Designing a minibinder against an alphaproteobacterial short-chain dehydrogenase

Target sequence: MKRHMGKRILITGAANGIGRATAAFFAKEGAALYLIDLPGKGLVDVAQQLSAEAKISFKEVSVTDEEGISQAVEEMVAAMGGIDGVVNSAGIVAVEPALDSSIETFRQVIEINLTGTWIVCRAAARKMATNGGGSIVNISSVYGFQGAPNRTAYCASKGGVANLTESLAVEWGPLGVRVNSVAPTGTRTPMVQRLIDSGLYNEEAVSRRTPLRRLAEPEEIAAACAFLISDESSMVTGHHLPVDGGWLANGYIM

Starting binder: SDDDFEDLEEAYNKGDDDYEVFLKYLKKILKKKMKKKKDLDDDDFKKIAKEMLRNFGFYVDDGALDGIDMDKLVELAKKMYEEINK

The two are predicted to dock like this:
Amino acid sequence: MKRHMGKRILITGAANGIGRATAAFFAKEGAALYLIDLPGKGLVDVAQQLSAEAKISFKEVSVTDEEGISQAVEEMVAAMGGIDGVVNSAGIVAVEPALDSSIETFRQVIEINLTGTWIVCRAAARKMATNGGGSIVNISSVYGFQGAPNRTAYCASKGGVANLTESLAVEWGPLGVRVNSVAPTGTRTPMVQRLIDSGLYNEEAVSRRTPLRRLAEPEEIAAACAFLISDESSMVTGHHLPVDGGWLANGYIM
Amino acid sequence: SDDDFEDLEEAYNKGDDDYEVFLKYLKKILKKKMKKKKDLDDDDFKKIAKEMLRNFGFYVDDGALDGIDMDKLVELAKKMYEEINK
Repeated sequence: MKRHMGKRILITGAANGIGRATAAFFAKEGAALYLIDLPGKGLVDVAQQLSAEAKISFKEVSVTDEEGISQAVEEMVAAMGGIDGVVNSAGIVAVEPALDSSIETFRQVIEINLTGTWIVCRAAARKMATNGGGSIVNISSVYGFQGAPNRTAYCASKGGVANLTESLAVEWGPLGVRVNSVAPTGTRTPMVQRLIDSGLYNEEAVSRRTPLRRLAEPEEIAAACAFLISDESSMVTGHHLPVDGGWLANGYIM
Repeated sequence: SDDDFEDLEEAYNKGDDDYEVFLKYLKKILKKKMKKKKDLDDDDFKKIAKEMLRNFGFYVDDGALDGIDMDKLVELAKKMYEEINK
């Protein structure tokens, strides 16, 4: 089934990790893609690789650069005729005890993860509202719903993304724009695999906390995003879809 | 700093993957500490590992650092220190 043939999808954080896997997934399903990431992340190489399979445009710009994002959206509309979907995957983390963290670090994590998501949502929704609607997927995290030590800014930002998703879904429903989140758990990206191979990543401990007893694969996150972008989810909005192997459902201590 | 960031951008442009960039950044932090202190101790290596985790999450996907074993990262920093001093 080619659920995304002819769809035009904007993806942030597309140079690596979940964003890259999501871009590859949609390319195989026939979508046209506009890819965004920071300079120096290898986005140009990713775009070149995917151009063999799909129509690809891209821009190296921060999600926090409102003017740059507005320009990217205008470029996408000009090149592709509109926007049908958005996947907001750009994000950062700072791992440090709260008592050792600076307000500057806290603000930066909030600015990229939360404000950046809001900036992209708004820019895209303005075009979607006048083009028959669309679907936005925000990548949150299991840590948007449960806390973790040493990640206070991250948890706050992802909790904010979750509730922002609900607010925008309610507000933009009459405009035909659906807004949902996907909440991943530990995911076997290429970086994570290198850390496992080098002995720096405790895969067993992370997997033990997960009822399905393994890390997610990036393609599993991408598949959830693809469902939420597709017409098959046409009555789904304001929803948080955990792709976490049951992590959030499990309150059992034994 | 700005200089450290520019070096990391160049490594990505040359095709280094995220893990190779991770190792290069750890090595840079280590060398800066060595310029300020002749002999590093266990507390120094712990601080180096903490600085690595605080700062490197700005360069990789946000979930990559969740499962890192701090004791192993400290061990890696110590091994790099020994290799530099050979």

All structures and binding changes here are computed predictions for each variant, not measurements.

Q: The binder's Tyr12, in helix 1, rests against the target's Gly40. Its loop residue Asp62 contacts the target's Gly91 and Ile92, hydrogen-bonds to Tyr154 and forms a salt bridge with Lys158. Would Tyr12 to His and Asp62 to Ser make the complex more or less stable?

A: About equally stable, by prediction, so the starting binder remains the working design. His12 hydrogen-bonds to the target's Gly40 backbone, while Ser62 reaches only Ile92 and Val93. Either Asp62's polar bonds matter less than they appear to, or gains elsewhere offset their loss.

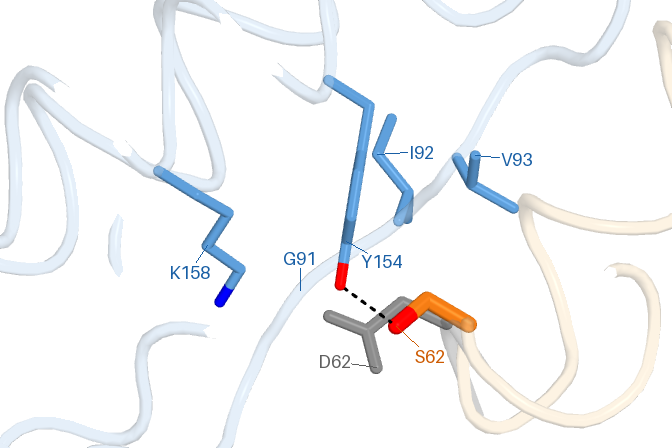
Asp62 to Ser, old side chain gray and new orange, with the target's Gly91, Ile92, Val93, Tyr154 and Lys158 in blue. Throughout, dashed lines are the polar contacts of just the one model drawn; the description keeps to bonds found in a majority of the models.

Q: The binder's Lys50, in helix 3, grazes the target's Val95, and its loop residue Gly67 shares a backbone hydrogen bond with the target's Asn202. Are Lys50 to Tyr and Gly67 to Phe an improvement or a regression?

A: A predicted improvement, and both enter the working design. Tyr50 lies against the target's Val95, Glu96 and Pro97 and hydrogen-bonds to Asn150. Phe67 keeps the backbone bond and fills a pocket formed by the target's Tyr143, Gly186, Tyr201, Val206 and Trp247. Burying these rings probably helps, though their shares cannot be separated. Meanwhile, the binder's Asp66 loses its hydrogen bond to the target's Tyr143 and its salt bridge with Arg151.

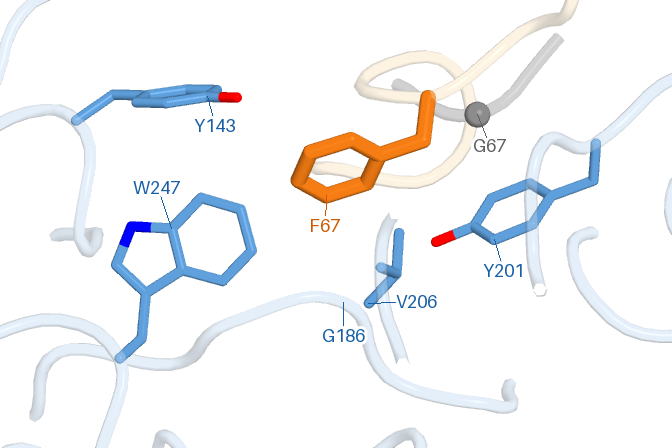
Gly67 to Phe, with the target's Tyr143, Gly186, Tyr201, Val206 and Trp247.

Q: The binder's loop residue Asp66 now touches the target's Tyr143 and bonds through its backbone to Arg151. Is Asp66 to Leu worth it?

A: Probably, yes. A gain in binding is predicted, and Leu66 is kept. It preserves the backbone bond and nestles against the target's Tyr143, Arg151 and Tyr154. Burying a charge without a partner is costly, so a neutral side chain likely suits this spot better.

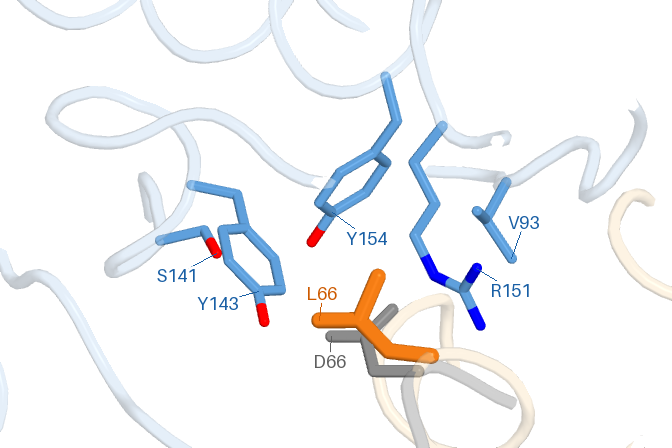
Asp66 to Leu, with the target's Tyr143, Arg151 and Tyr154.

Q: In the same binder loop, Ala64 touches the target's Met191 and Phe67 fills the aromatic pocket. Would Ala64 to Ile and Phe67 to Leu make the complex more or less stable?

A: Less stable, by prediction, so neither is kept. Ile64 still meets only the target's Met191. Leu67 retains the target's Tyr201 and Val206 but no longer reaches Tyr143, Gly186 or Trp247. The underfilled pocket is a likely cause, though Ile64 may contribute.

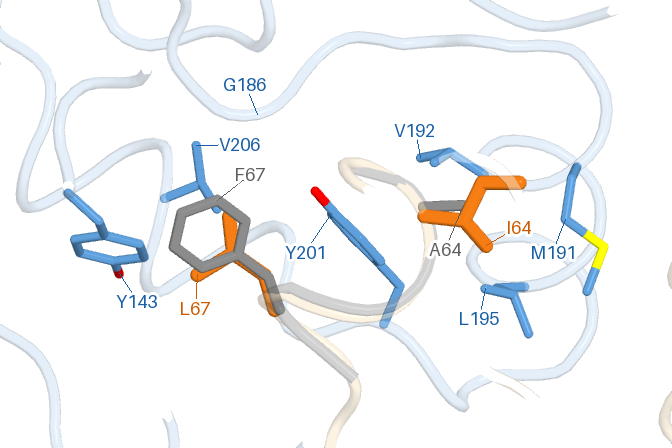
Phe67 to Leu and Ala64 to Ile, with the target's Tyr143, Met191, Tyr201 and Val206.

Q: The binder's Tyr19, in helix 2, lies along the target's Arg194, Leu195 and Leu200 and hydrogen-bonds to Ser198. Its Phe58, in helix 3, contacts the target's Ile92, Gln108 and Ile112, while Phe67 occupies the pocket. Do Tyr19 to Gln, Phe58 to Ser and Phe67 to Val improve on the working design or set it back?

A: A large setback is predicted, and all are dropped. Gln19 and Ser58 hardly reach the target, Val67 misses the target's Tyr143 and Trp247, and the binder shifts position. Removing these rings together probably costs too much buried surface.

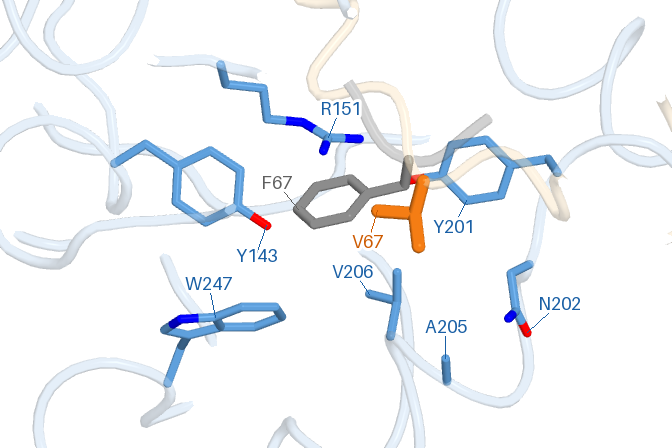
Phe67 to Val, with the target's Tyr143, Tyr201, Val206 and Trp247.

Q: The binder's Tyr12 now only brushes the target's Gly40. Its loop residue Asp61 touches the target's Gly17 and hydrogen-bonds to Thr189. Are Tyr12 to Phe and Asp61 to Ser worth making?

A: Not for binding; no change is expected, and neither is kept. Phe12 is just as peripheral, and Ser61 trades the old contacts for the target's Asn16. The bond to Thr189 seems dispensable.

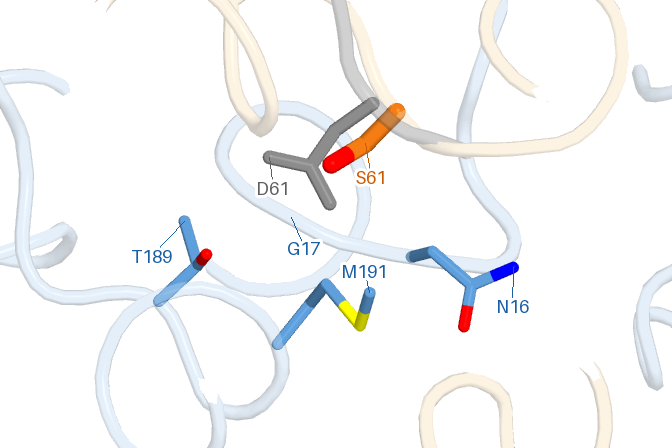
Asp61 to Ser, with the target's Asn16, Gly17 and Thr189.

Q: The binder's Tyr59, in helix 3, leans on the target's Lys41 and bonds to it through the backbone. Would Tyr59 to Phe make the complex more or less stable?

A: Stability is predicted to be about equal, so Tyr59 stays. Phe59 makes the same contacts, suggesting that the hydroxyl adds little.

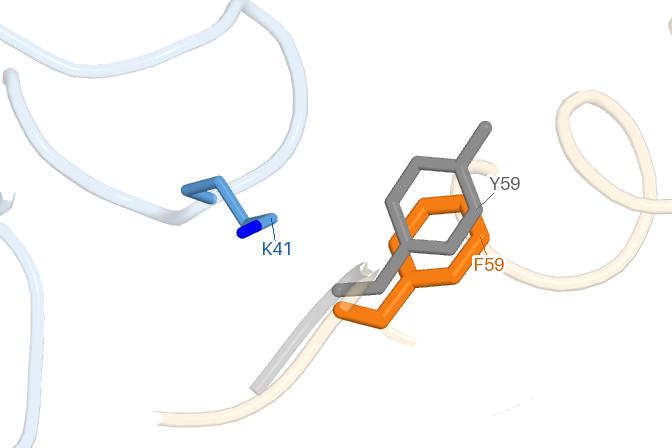
Tyr59 to Phe, with the target's Lys41.

Q: The binder's Lys38 sits in a loop with no lasting contact to the target. Is Lys38 to Gly an improvement or a regression?

A: Neither; it is predicted to perform on par and is set aside. Gly38 also stays clear of the target, which probably explains the indifference.

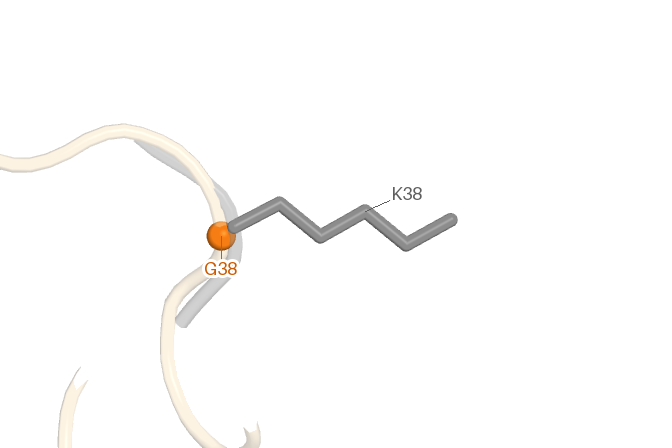
Lys38 to Gly, with no target residue close enough to draw.

Q: The binder's Lys72, in helix 4, rests on the target's Gly199 and Leu200. Does Lys72 to Asn pay off?

A: No change in binding is expected, so Lys72 stays this round. Asn72 gives up that packing for a hydrogen bond to the target's Gly199 backbone, apparently an even exchange.

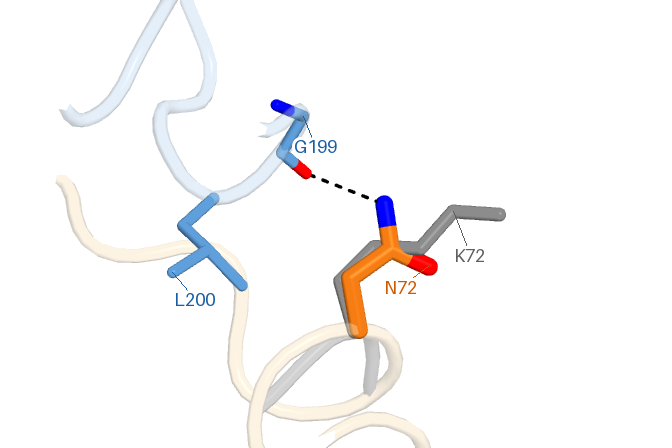
Lys72 to Asn, with the target's Gly199 and Leu200.

Q: The binder's Glu20, in helix 2, skims the target's Arg194, and its Phe58 contacts the target's Ile92, Gln108 and Ile112. Would Glu20 to Thr and Phe58 to Tyr leave the complex more or less stable?

A: About as stable in the model, and neither is adopted. Thr20 loses touch with the target. Tyr58 keeps the target's Ile92 and Ile112 and meets Leu38 in place of Gln108, so one ring seems to serve much like the other.

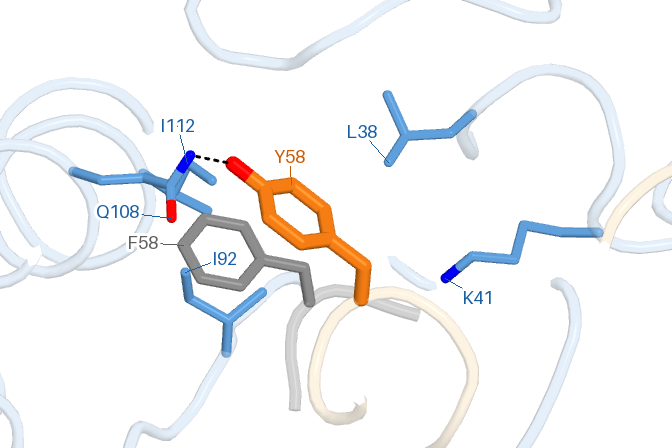
Phe58 to Tyr, with the target's Leu38, Ile92, Gln108 and Ile112.

Q: The binder's Asp18, in helix 2, touches the target's Met191. Its Phe58 still sits by the target's Ile92, Gln108 and Ile112, and its Lys72 by Gly199 and Leu200. Are Asp18 to Glu, Phe58 to Arg and Lys72 to Asn a step forward or back?

A: A predicted step forward, and all three join the working design. The longer Glu18 keeps the target's Met191 and reaches Asn16 with a hydrogen bond. Asn72 again bonds to the target's Gly199, while Arg58 retains only Ile92. The binder's Leu53 also gains a backbone bond with the target's Val95. Asn72 alone made no difference, so the gain probably involves the other replacements, though Arg58's reduced contacts do not explain it.

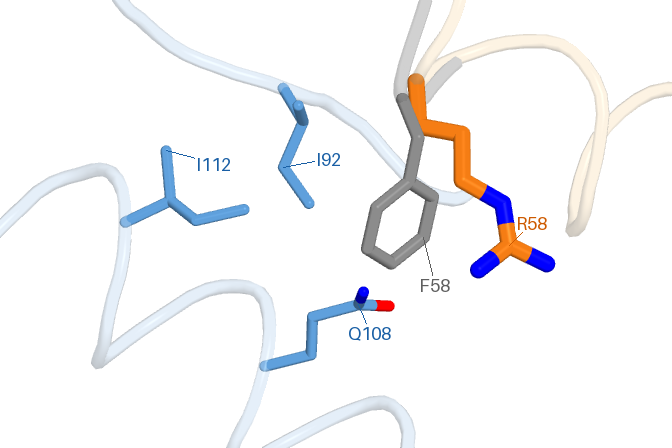
Phe58 to Arg, with the target's Ile92, Gln108 and Ile112.

Q: The binder's Arg54, in helix 3, forms a salt bridge with the target's Glu96, and its Ala64 touches the target's Met191. Are Arg54 to Gln and Ala64 to Gly worth it?

A: Probably not; binding is predicted to fall, and both are discarded. Gln54 hydrogen-bonds to the target's Glu96 and Thr105 but lacks the charge, and Gly64 leaves Met191. The binder's Glu18 and Leu53 lose their new bonds too. The missing salt bridge, a looser loop or both could be responsible.

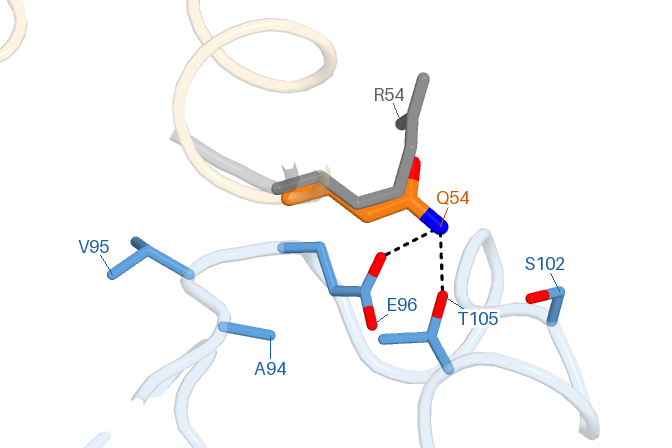
Arg54 to Gln, with the target's Val95, Glu96 and Thr105.

Q: The binder's Asp3 and Phe5, in helix 1, make no persistent contact with the target. Would Asp3 to Glu and Phe5 to Tyr strengthen or weaken the complex?

A: Neither, by prediction, and the working design stands. These conservative replacements also remain off the interface, so they likely have little to act on.

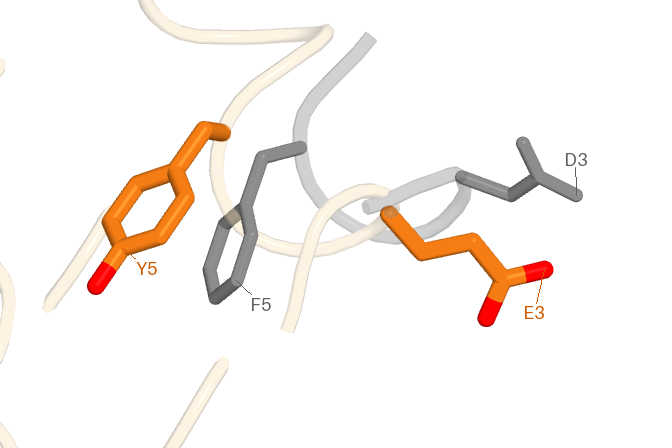
Phe5 to Tyr and Asp3 to Glu, with the old binder laid onto the new pose and no target residue close enough to draw.

Q: The binder's Tyr19 spans the target's Met191, Arg194, Leu195 and Leu200 and hydrogen-bonds to Ser198. In the binder's loop, Val60 touches the target's Met191, and Asp69 contacts Asn202 and bonds to Leu200's backbone. Are Tyr19 to Phe, Val60 to Ser and Asp69 to Asn an improvement or a regression?

A: They are predicted to perform on par and are not kept. Phe19 covers the same surface without the hydrogen bond, hinting that the ring matters more than the hydroxyl. Ser60 makes only glancing contacts, while Asn69 keeps the backbone bond and adds one to the target's Asn202. Small gains and losses may cancel.

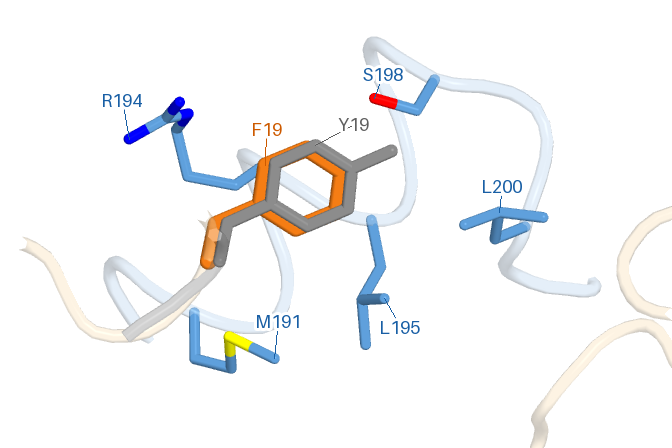
Tyr19 to Phe, with the target's Met191, Arg194, Leu195, Ser198 and Leu200.

Q: The binder's Leu66 sits against the target's Tyr143, Arg151 and Tyr154. Is Leu66 to Gln worthwhile?

A: Not for binding, which is expected to hold level, so Leu66 stays. Gln66 keeps the target's Tyr143 and swaps the other packing for a side-chain hydrogen bond to Arg151. This suggests that Leu's advantage over Asp owes more to neutrality or reach than to being hydrophobic.

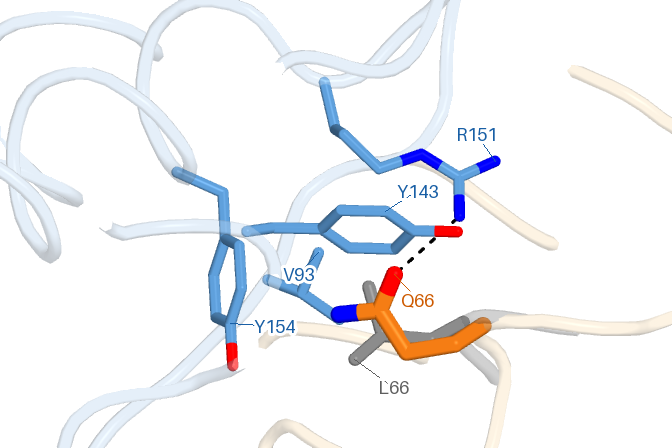
Leu66 to Gln, with the target's Tyr143, Arg151 and Tyr154.

Q: The binder's Tyr50 covers the target's Glu96 and Pro97 and bonds to Asn150. Its Leu66 sits by the target's Tyr143, Arg151 and Tyr154, and its Asn72 bonds to Gly199. Would Tyr50 to Ser, Leu66 to Glu and Asn72 to Met make the complex more or less stable?

A: Lower stability is predicted, and none is kept. Ser50 only grazes the target's Val95, Glu66 hydrogen-bonds to the target's Ser141 and Tyr154, and Met72 trades its bond for contact with Leu200. Losing the ring and burying an acid without a salt bridge are both plausible costs.

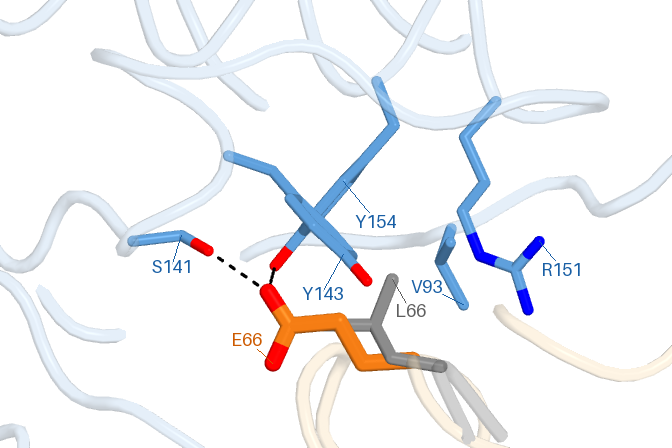
Leu66 to Glu, with the target's Ser141, Tyr143, Arg151 and Tyr154.

Q: In the binder's loop, Ala64 meets the target's Met191, Leu66 meets Tyr143, Arg151 and Tyr154, and Ile68 meets Leu195 and Leu200. Are Ala64 to Tyr, Leu66 to Tyr and Ile68 to Leu a step forward or back?

A: A large predicted step back, so all are dropped. Tyr64 finds no new partner, and Tyr66 extends to the target's Ser141 and Val142. Leu68 loses the target's Leu195 and a backbone bond to Asn202, and the binder's Glu18, Leu53 and Val60 also lose interactions. The added bulk may keep the loop from seating properly.

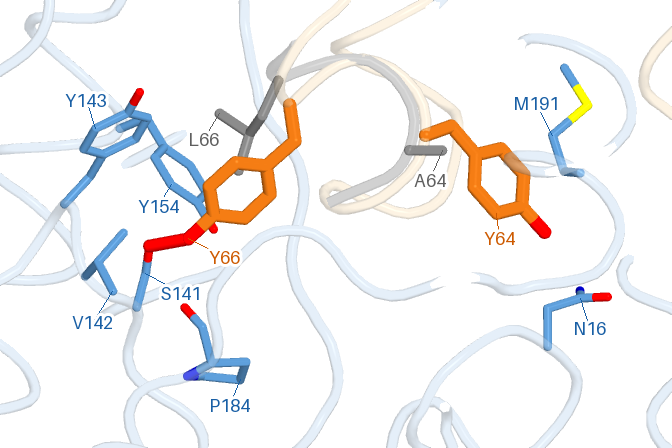
Leu66 to Tyr and Ala64 to Tyr, with the target's Ser141, Val142, Tyr143, Tyr154 and Met191.

Q: In the binder's helix 3, Arg54 pairs with the target's Glu96, and Gly57 skims the target's Ile92 and Val93. The binder's Phe67 fills the pocket. Are Arg54 to Tyr, Gly57 to Tyr and Phe67 to Ser worth it?

A: Probably not; binding is predicted to fall sharply, and none is adopted. Tyr54 moves to the target's Thr105, Tyr57 leans on Ile92, and Ser67 touches only Tyr201 in the pocket. The binder's Asp62 also loses the target's Tyr154. The new rings apparently cannot make up for an emptied pocket and a broken salt bridge.

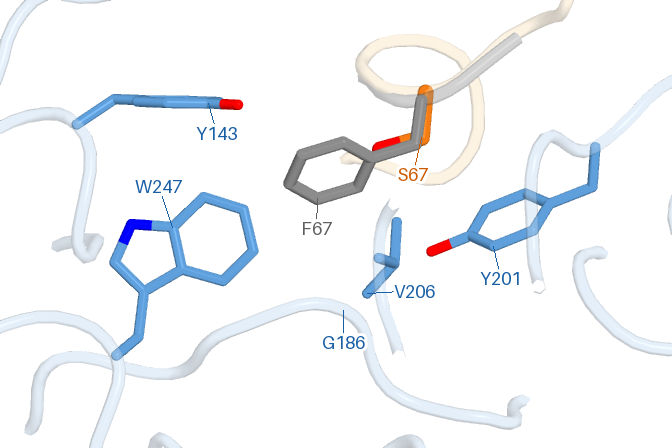
Phe67 to Ser, with the target's Tyr143, Gly186, Tyr201, Val206 and Trp247.

The best design overall is the working design from round 11. It carries Asp18 to Glu, Lys50 to Tyr, Phe58 to Arg, Asp66 to Leu, Gly67 to Phe and Lys72 to Asn. It is predicted to bind far better than the starting binder, with a confidently modelled interface.

Final binder: SDDDFEDLEEAYNKGDDEYEVFLKYLKKILKKKMKKKKDLDDDDFKKIAYEMLRNFGRYVDDGALLFIDMDNLVELAKKMYEEINK

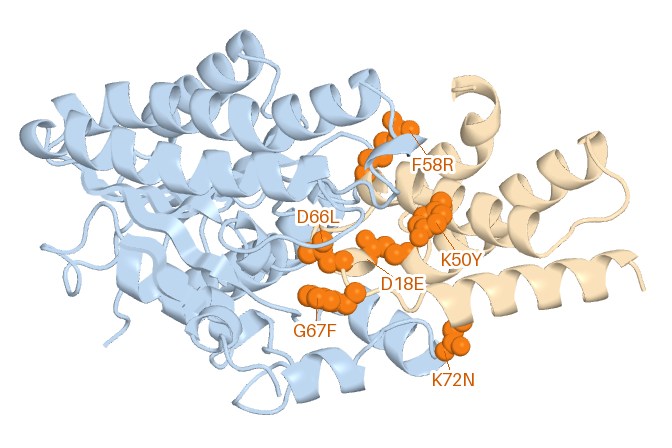
The whole final complex, target pale blue and binder pale orange, with side chains that differ from the start as orange spheres.

The predictions favor a binder loop that places Phe67 in the pocket bounded by the target's Tyr143, Tyr201, Val206 and Trp247, with backbone bonds to Arg151, Leu200 and Asn202. Beside it, binder position 66 does best with a neutral, medium-sized side chain such as Leu or Gln, while Ala64 and Ile68 cover the target's Met191 and Leu195.

On the binder's helices, they favor a ring at 19 along the target's Met191 to Leu200 stretch, Tyr50 over the target's Pro97, and Arg54 paired with the target's Glu96. Glu18 and Arg58 are favored as part of a combination, and binder positions 12, 38, 59, 61 and 72 tolerate the replacements tried.

The predictions discourage shrinking the binder's Phe67, stripping the rings from 19 or 50, putting an acid at 66, crowding the loop or giving up Arg54's charge. Except for Asp at 66, these warnings rest on replacements made in groups, so each one's individual cost remains uncertain.